# Side-chain swaps in a minibinder against a Chloroflexota HTH-type transcriptional regulator

The surface covered by the binder was a mostly hydrophobic, helical face, edged with charged residues, on an HTH-type transcriptional regulator from Chloroflexota. All structures and outcomes described here were computed, with no affinity measurement behind them.

Target sequence: MTKETAQIKQSFTEGLSHISHFWGFPKGVGAVFAVLYLSPAPLSLDELVTQSGLTKGAVSTNVRALARLGLVRRSAKLGDRKDYYEAETDFYKAIRSILGERQNREFDRAVRSVQETLEKLQAAKGSMQEAERKFLIERVQALQDFFDAIDALSRAVSKLDSLGISTVQNILKILK

Starting binder: SPPFSIGSPAATMMFMVISNILLDVARKALEEARKNGDEEAAKLAEEIVEDLLYEQEKFLRKAREYQ

A model of the two together, with the target as the first chain:
């Protein structure tokens, strides 16, 4: 492995650490979300284990990931010490949490890191093994395309916000 | 493979869930704007619907390219 290859990989890893921490998806996240989304009532971890068929460790990991994304919220029942979970029903609020202002600085930093990594990989022709370079370019490009898609969703949210809060709130009540 | 790259099942599920929710909100906003005779809101809501449909098609096309 050349020095340049190691430096490019290190720069990419540092840039991605913010995204992986923020948007990491454990295996089975779709199953846990689906069970909660279709449930008429909040579910405990044990109930999620029973209904999802995943291990308790996997359910706990997936529930935390979903809560971090604002797609699931934690609640409690009066007189019960267990934590309960339910899918976020204010979907516009959940989307704003995922795409909102508190994440913009970290997202912008990650986008810049991906762009810089792609530029470095393109400039490294002749300095690293071509098969490895092409593999890394493909992987980094796929991430950039995903960021472009997320940016498009953020623009859609901004446009929806311009319609006024009362209009959106009335629509969210209908979607309940 | 990385969880947040286009082509991963997790990224696809996240994008499609979010975009479908936004699409539903935009379609209801369009209906409401037309009922109220708010032509500017109706035009914006229609543009949002069209943009989201385009981005969904684009996303799925690119996701297939990276499989």
């Amino acid at each position: 492995m050349t020095k340049e290859t190691a430096q490019i990989k290190q720069s990419f890893t540092e840039g991605l650490s913010h995204i992986s921490h923020f948007w990491g998806f454990p295996k089975g996240v779709g199953a846990v979300f689906a069970v909660l989304y279709l449930s008429p009532a909040p579910l405990s971890l044990d109930e999620l284990v029973t209904q999802s068929g995943l291990t308790k460790g996997a359910v706990s990991t997936n529930v935390r990931a979903l809560a971090r994304l604002g797609l699931v919220r934690r609640s409690a029942k009066l007189g019960d010490r267990k934590d309960y979970y339910e899918a976020e029903t204010d979907f516009y609020k959940a989307i704003r949490s995922i795409l909102g202002e508190r994440q913009n600085r970290e997202f912008d930093r990650a986008v810049r890191s991906v762009q810089e990594t792609l530029e470095k990989l393109q400039a490294a022709k002749g300095s690293m093994q071509e098969a490895e370079r092409k593999f890394l370019i493909e992987r980094v490009q796929a991430l950039q395309d995903f960021f472009d898609a997320i940016d498009a969703l953020s623009r859609a949210v901004s446009k929806l916000d311009s319609l006024g809060i009362s209009t959106v709130q009335n629509i969210l009540k209908i979607l309940k | 493979s990385p969880p947040f790259s286009i082509g991963s099942p997790a990224a696809t599920m996240m994008f499609m869930v979010i975009s479908n929710i936004l699409l539903d909100v935009a379609r209801k906003a369009l209906e409401e704007a037309r009922k109220n005779g708010d032509e500017e809101a109706a035009k914006l809501a229609e543009e949002i619907v069209e943009d989201l449909l385009y981005e969904q098609e684009k996303f799925l096309r690119k996701a297939r390219e990276y499989q």

The 67-residue binder began with a loop leading into two helices. From the first helix, Phe15, Ile18, Leu22 and Val25 lay along the target's Leu99, Ala149, Leu153, Val157 and Leu160. The second helix ran alongside, its Asp51 and Lys62 forming salt bridges with target Lys159 and Asp145, respectively. Each variant was made from, and compared with, the best design up to that point, called the working design.

## 1. P2V, F15L, I21Y and L52M

The swaps P2V, F15L, I21Y and L52M were predicted to be tolerated, and the starting binder remained the working design. In a shifted pose, binder Leu15 kept target Ala149 and traded Leu153 for Phe146. Binder Tyr21 reached target Leu175, Met52 stayed on target Ala156, and Val2 lost the proline's contact with target Arg139. Gains and losses may have cancelled.

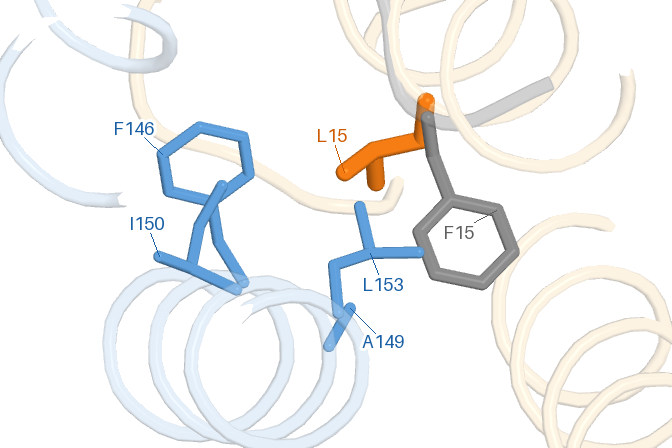
F15L near target Phe146, Ala149, Ile150 and Leu153, with the old binder laid onto the new pose, the old side chain gray, the new one orange and target residues blue. Only one of the repeated predictions is pictured each time, with dashes for its possible hydrogen bonds; only those that persist from model to model count as bonds in the text.

## 2. V25A and A26Y

Together, V25A and A26Y were predicted to diminish binding severely. No reliable pose emerged. Binder Val25 had rested on target Leu160, which Ala26 only grazed. Shortening the valine may have removed useful packing, while tyrosine may have crowded a space suited to a methyl group.

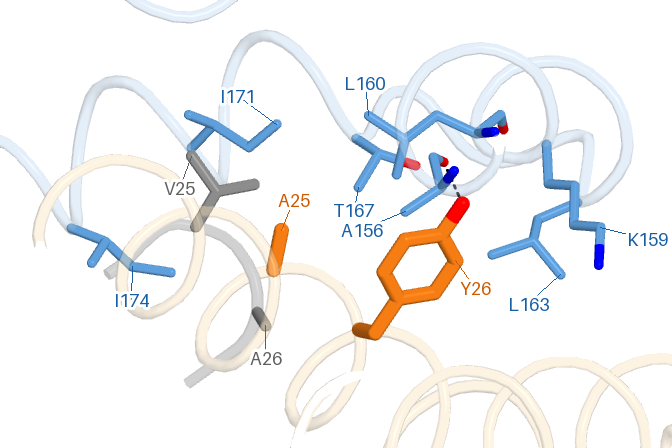
A26Y and V25A with target Ala156, Lys159, Leu160 and Leu163.

## 3. I6V, A10S, I48K and L52V

Combining I6V, A10S, I48K and L52V was predicted to destabilize the complex greatly. The binder could not be placed with confidence. Its Ile6 had touched target Asp145, Ile48 had covered Lys159 and Leu160, and Leu52 had met Ala156. Two of these side chains were shortened, and the new Lys48 may have repelled target Lys159.

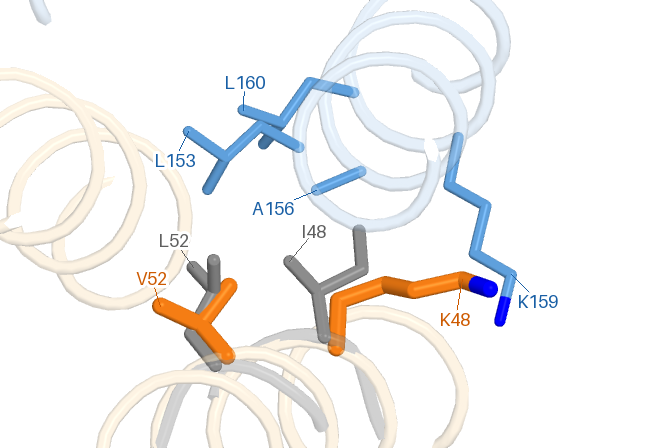
I48K and L52V, laid onto the earlier design's pose, near target Leu153, Ala156, Lys159 and Leu160.

## 4. I18V, K28Q, A29L and E55A

The set I18V, K28Q, A29L and E55A was predicted to be highly damaging. With no dependable pose, only the old contacts offered clues. Binder Ile18 had packed against target Leu99 and Leu153, and Glu55 against target Ala152. Trimming these could have loosened the fit, as could enlarging binder Ala29 beside target Leu163.

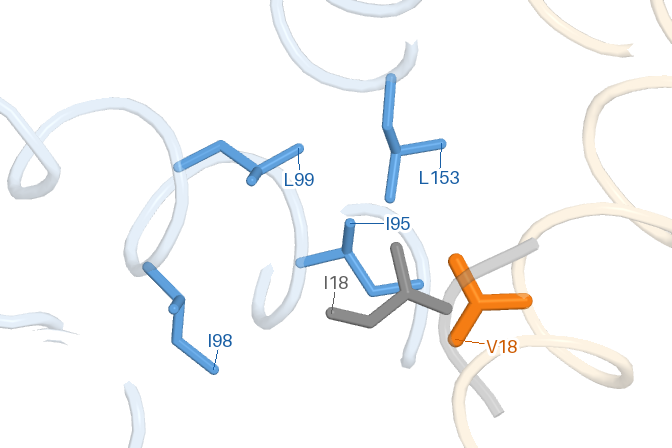
I18V with target Ile95, Ile98, Leu99 and Leu153.

## 5. A26F, I48Y and D51E

With A26F, I48Y and D51E, binding was predicted to diminish. Binder Phe26 reached target Ala156, Leu160 and Leu163, while Tyr48 left Leu160 for Ser162 and Leu163. Binder Glu51 preserved the salt bridge to target Lys159. The pose moved, however, and binder Leu44 and Leu52 lost their contacts, suggesting that the rings displaced existing packing.

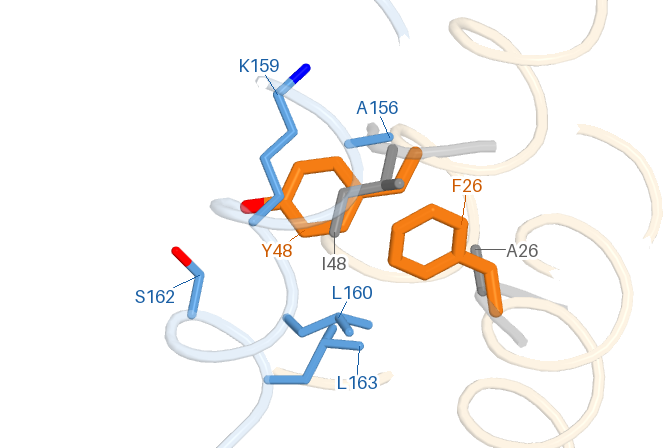
I48Y and A26F with target Ala156, Lys159, Leu160, Ser162 and Leu163.

## 6. A10I and F59L

The pair A10I and F59L was predicted to destabilize the complex. Binder position 10 made no lasting contact as either alanine or isoleucine. Binder Leu59 lost the phenylalanine's hold on target Ala149, so the smaller side chain probably fell short of the surface.

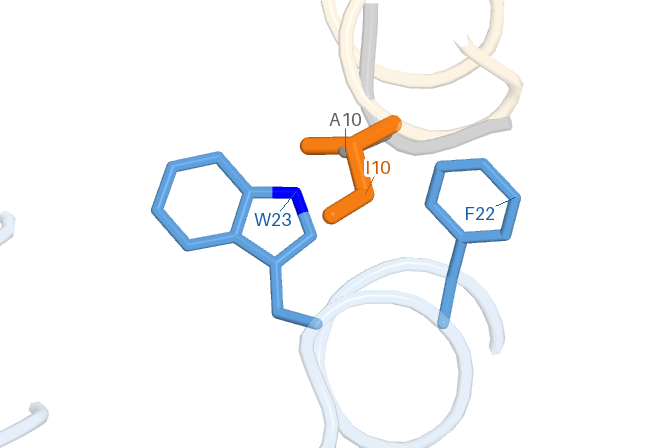
A10I near target Phe22 and Trp23, with the old binder laid onto the new pose.

## 7. L22K, D24S and A26G

Introducing L22K, D24S and A26G was predicted to diminish binding sharply. No credible pose was obtained. Binder Leu22 had sat against target Leu153 and Val157, where burying a lysine charge would be costly. Glycine may also have weakened the binder's first helix, whereas its Asp24 had no steady target contact to lose.

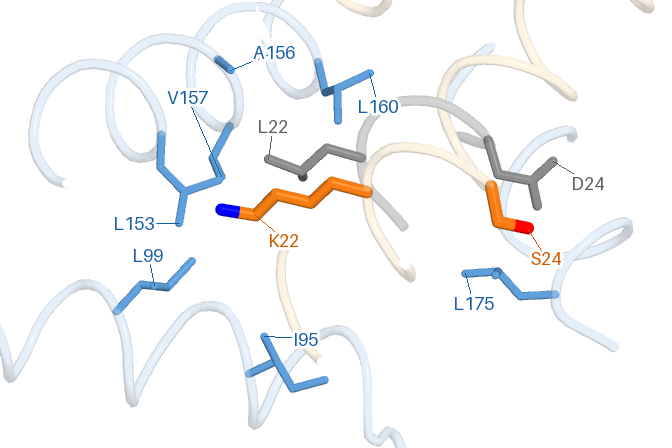
L22K and D24S with target Ile95, Leu99, Leu153, Val157 and Leu160.

## 8. A26V and F59R

A variant carrying A26V and F59R was predicted to destabilize the complex. Binder Arg59 exchanged packing on target Ala149 for a hydrogen bond to the Asp148 backbone. As the pose shifted, binder Val26 met target Leu160, but Val25 lost it, and binder Ile6 and Lys62 lost packing on target Asp145. New contacts from binder Ala11 and Met14 apparently did not compensate.

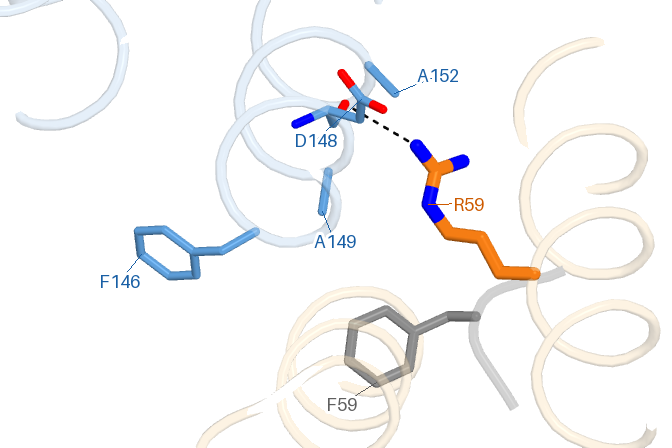
F59R with target Phe146, Asp148, Ala149 and Ala152.

## 9. P3E, F4L, A11L and F15V

Taken together, P3E, F4L, A11L and F15V were predicted to be damaging. Binder Val15 only brushed target Ala149 and Leu153, against which phenylalanine had packed, and was plausibly too short. Binder Leu11 gained target Phe146, but Glu3 and Leu4 found no steady partner, and Ile6 left target Asp145 in the altered pose.

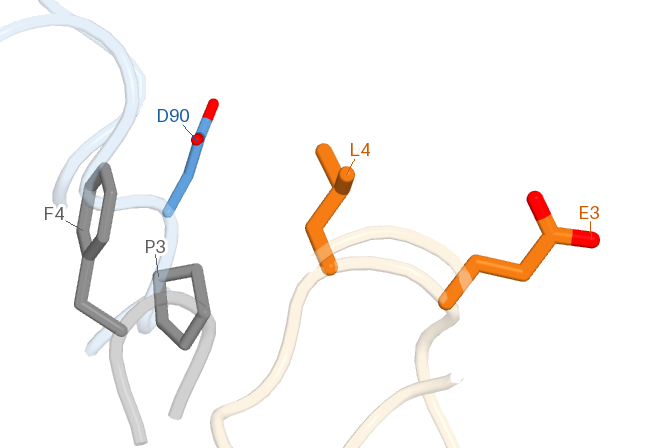
F4L and P3E with target Asp90, the old binder laid onto the new pose.

## 10. F4L and F15Y

F4L and F15Y were predicted to leave binding essentially unchanged, and neither was retained. Binder Tyr15 kept the ring's contacts with target Ala149 and Leu153, suggesting room for a hydroxyl. The pose shifted, and binder Leu4 now packed against target Phe146, so leucine there was not necessarily a liability.

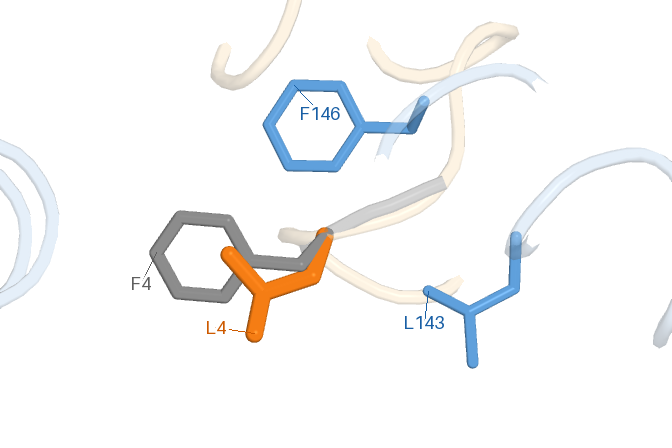
F4L near target Leu143 and Phe146, with the old binder laid onto the new pose.

## 11. F4N and K62Y

For F4N with K62Y, the prediction was a strongly destabilized complex. The pose became uncertain. Tyrosine could not reproduce the salt bridge from binder Lys62 to target Asp145, and asparagine put a polar group where Phe4 had skimmed target Leu143 and Phe146. Either could have contributed.

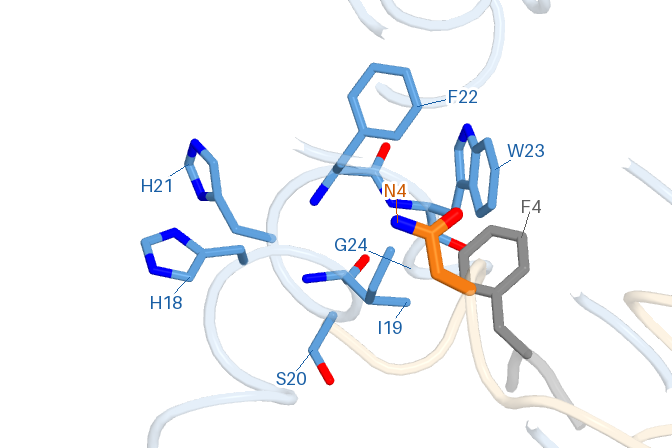
F4N, laid onto the earlier design's pose, with target residues His18 to Gly24.

## 12. L44F and I48E

Pairing L44F with I48E was predicted to diminish binding. Binder Glu48 kept the isoleucine's partners, target Lys159 and Leu160, and added a salt bridge to the lysine. Binder Phe44 retained target Leu163 and gained Lys159 in a shifted pose. These contacts did not explain the loss, although a carboxylate beside target Leu160 may have been costly to desolvate.

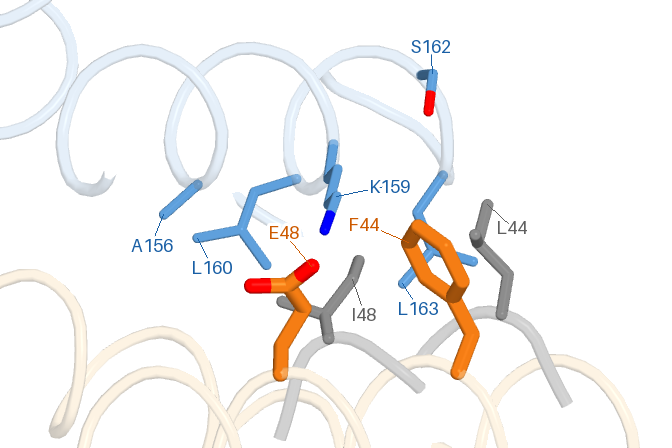
I48E and L44F with target Ala156, Lys159, Leu160, Ser162 and Leu163.

## 13. S5T and V25R

The swaps S5T and V25R were predicted to boost binding, and this variant became the working design. Binder Thr5 packed against target Ala142 and Leu143, where serine had only grazed Ala142. Binder Arg25 kept target Leu160 and reached Tyr92, as suits a long side chain with a hydrocarbon stem. The pose shifted, bringing binder Ala10, Met14 and Leu22 onto target Phe22, Phe146 and Tyr92, respectively. Neither swap could be credited alone.

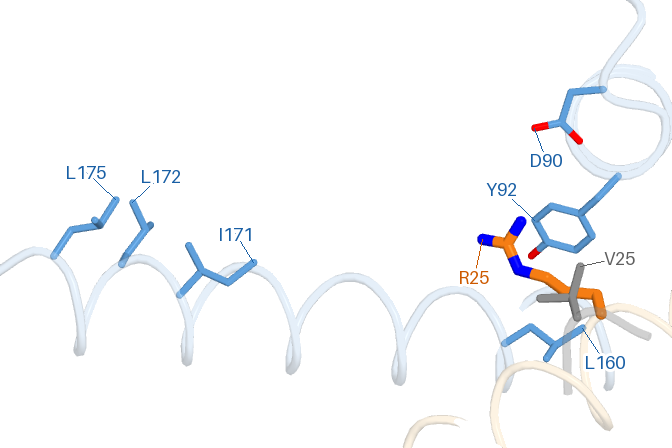
V25R with target Asp90, Tyr92, Leu160, Ile171 and Leu175.

## 14. F4W, M13A and F59Y

Adding F4W, M13A and F59Y was predicted to stabilize the complex, and all three were carried forward. Binder Trp4 preserved the contacts its predecessor now made with target Trp23 and Phe146, and Tyr59 did likewise with target Phe146 and Ala149. Binder Ala13 gave up methionine's packing on target Ile19 and Trp23. Elsewhere, binder Ile21 gained target Tyr92 while Met14 lost target Phe146. The larger indole may have covered its aromatic neighbours better, but the contacts left the cause open.

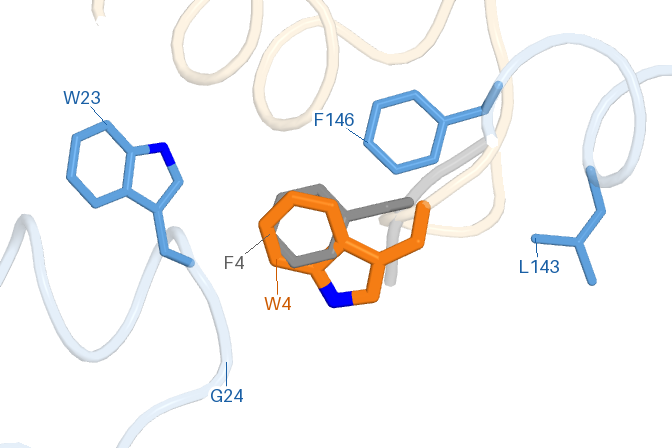
F4W with target Trp23, Gly24, Leu143 and Phe146.

## 15. A26Y, I48L and E55S

In combination, A26Y, I48L and E55S were predicted to be severely damaging. Binder Tyr26 packed against target Leu160 and hydrogen-bonded to the Ala156 backbone. However, binder Leu48 lost target Leu160, Leu52 lost Ala156, and Ser55 scarcely reached Ala152. As in variant 5, a ring at position 26 may have displaced the second helix's packing.

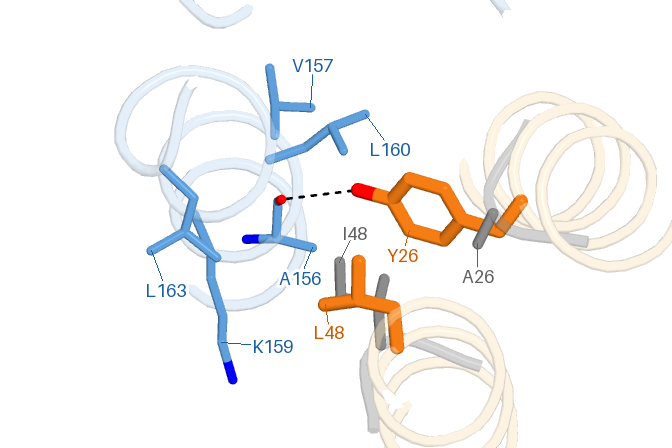
I48L and A26Y with target Ala156, Val157, Lys159, Leu160 and Leu163.

## 16. P3K, A10Q, F15L and E55K

The group P3K, A10Q, F15L and E55K was predicted to be advantageous and entered the working design. Binder Gln10 kept the contact with target Phe22 and the backbone hydrogen bond to Trp23, and added packing on Trp23. Binder Leu15 retained target Ala149 and exchanged Leu153 for Phe146 and Ile150. Binder Pro9 and Ala13 also settled against target Phe22 and Trp23, respectively, while Lys3 and Lys55 made only glancing contacts. Fuller coverage of the aromatic patch seemingly outweighed the losses, which included the salt bridge from binder Asp51 to target Lys159.

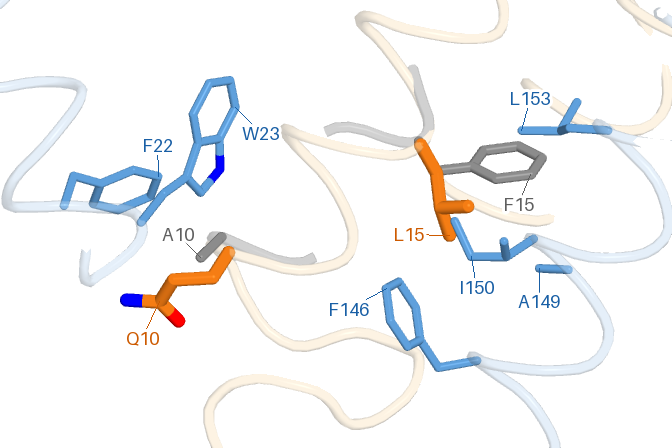
F15L and A10Q with target Phe22, Trp23, Phe146, Ala149 and Ile150.

## 17. I6V, V17F, I21V and R25K

Applying I6V, V17F, I21V and R25K was predicted to diminish binding. Binder Val21 and Lys25 kept their predecessors' partners, and Phe17 added target Ile95 to Trp23. Binder Val6 gained target Phe146 but lost both packing and a backbone hydrogen bond with Ala142. Losing that anchor for the binder's loop was a plausible cause, though it was not isolated.

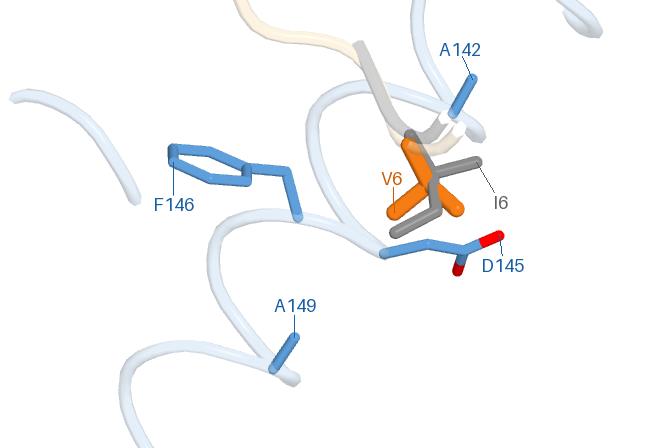
I6V with target Ala142, Asp145, Phe146 and Ala149.

## 18. L22Y and A41Y

L22Y and A41Y were together predicted to destabilize the complex markedly. No trustworthy pose remained. Binder Leu22 had nestled among target Tyr92, Leu153, Val157 and Leu160, a site probably too tight and nonpolar for tyrosine. Binder Ala41 had lain just within reach of target Leu163 and may also have lacked room for a ring.

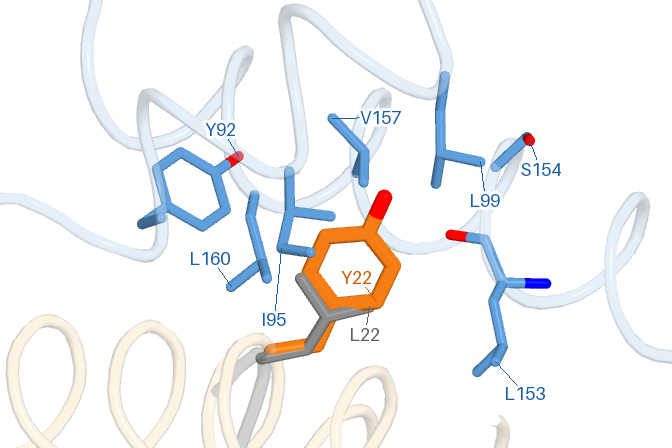
L22Y, laid onto the earlier design's pose, with target Tyr92, Ile95, Leu153, Val157 and Leu160.

## The resulting design and the target's preferences

Variant 16 was the best design overall, carrying P3K, F4W, S5T, A10Q, M13A, F15L, V25R, E55K and F59Y. It was predicted to bind far better than the starting binder, through a confidently modelled interface.

Final sequence: SPKWTIGSPQATAMLMVISNILLDRARKALEEARKNGDEEAAKLAEEIVEDLLYKQEKYLRKAREYQ

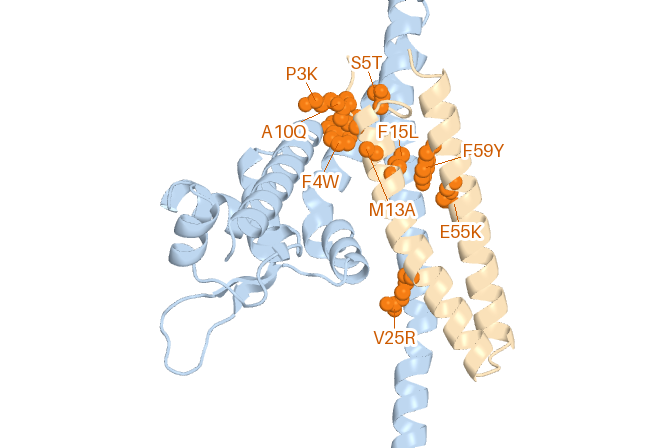
The final complex, with the target pale blue, the binder pale orange and side chains that differ from the start as orange spheres.

Because swaps always came in groups, preferences at single positions remained inferences. The predictions favored an interface carried mainly by the binder's opening loop and first helix. In the loop, they favored a large aromatic at position 4 against target Trp23 and Phe146, with Thr5 and Ile6 holding target Ala142. Binder Gln10 and a small residue at 13 suited target Phe22 and Trp23. Further along, aliphatic Leu15, Ile18, Ile21 and Leu22 covered the target's hydrophobic face, and the long Arg25 spanned target Tyr92 and Leu160.

On the second helix, the predictions favored keeping Leu44 against target Leu163 and Ile48 against Lys159 and Leu160. An aromatic also fared best at binder position 59, though it made no firm contact in the final model. The changes to avoid were lysine or tyrosine at binder position 22, replacement of Ala26 or Ile48, and shortening to valine at 6, 15 or 18, all of which appeared only in variants predicted to bind less well.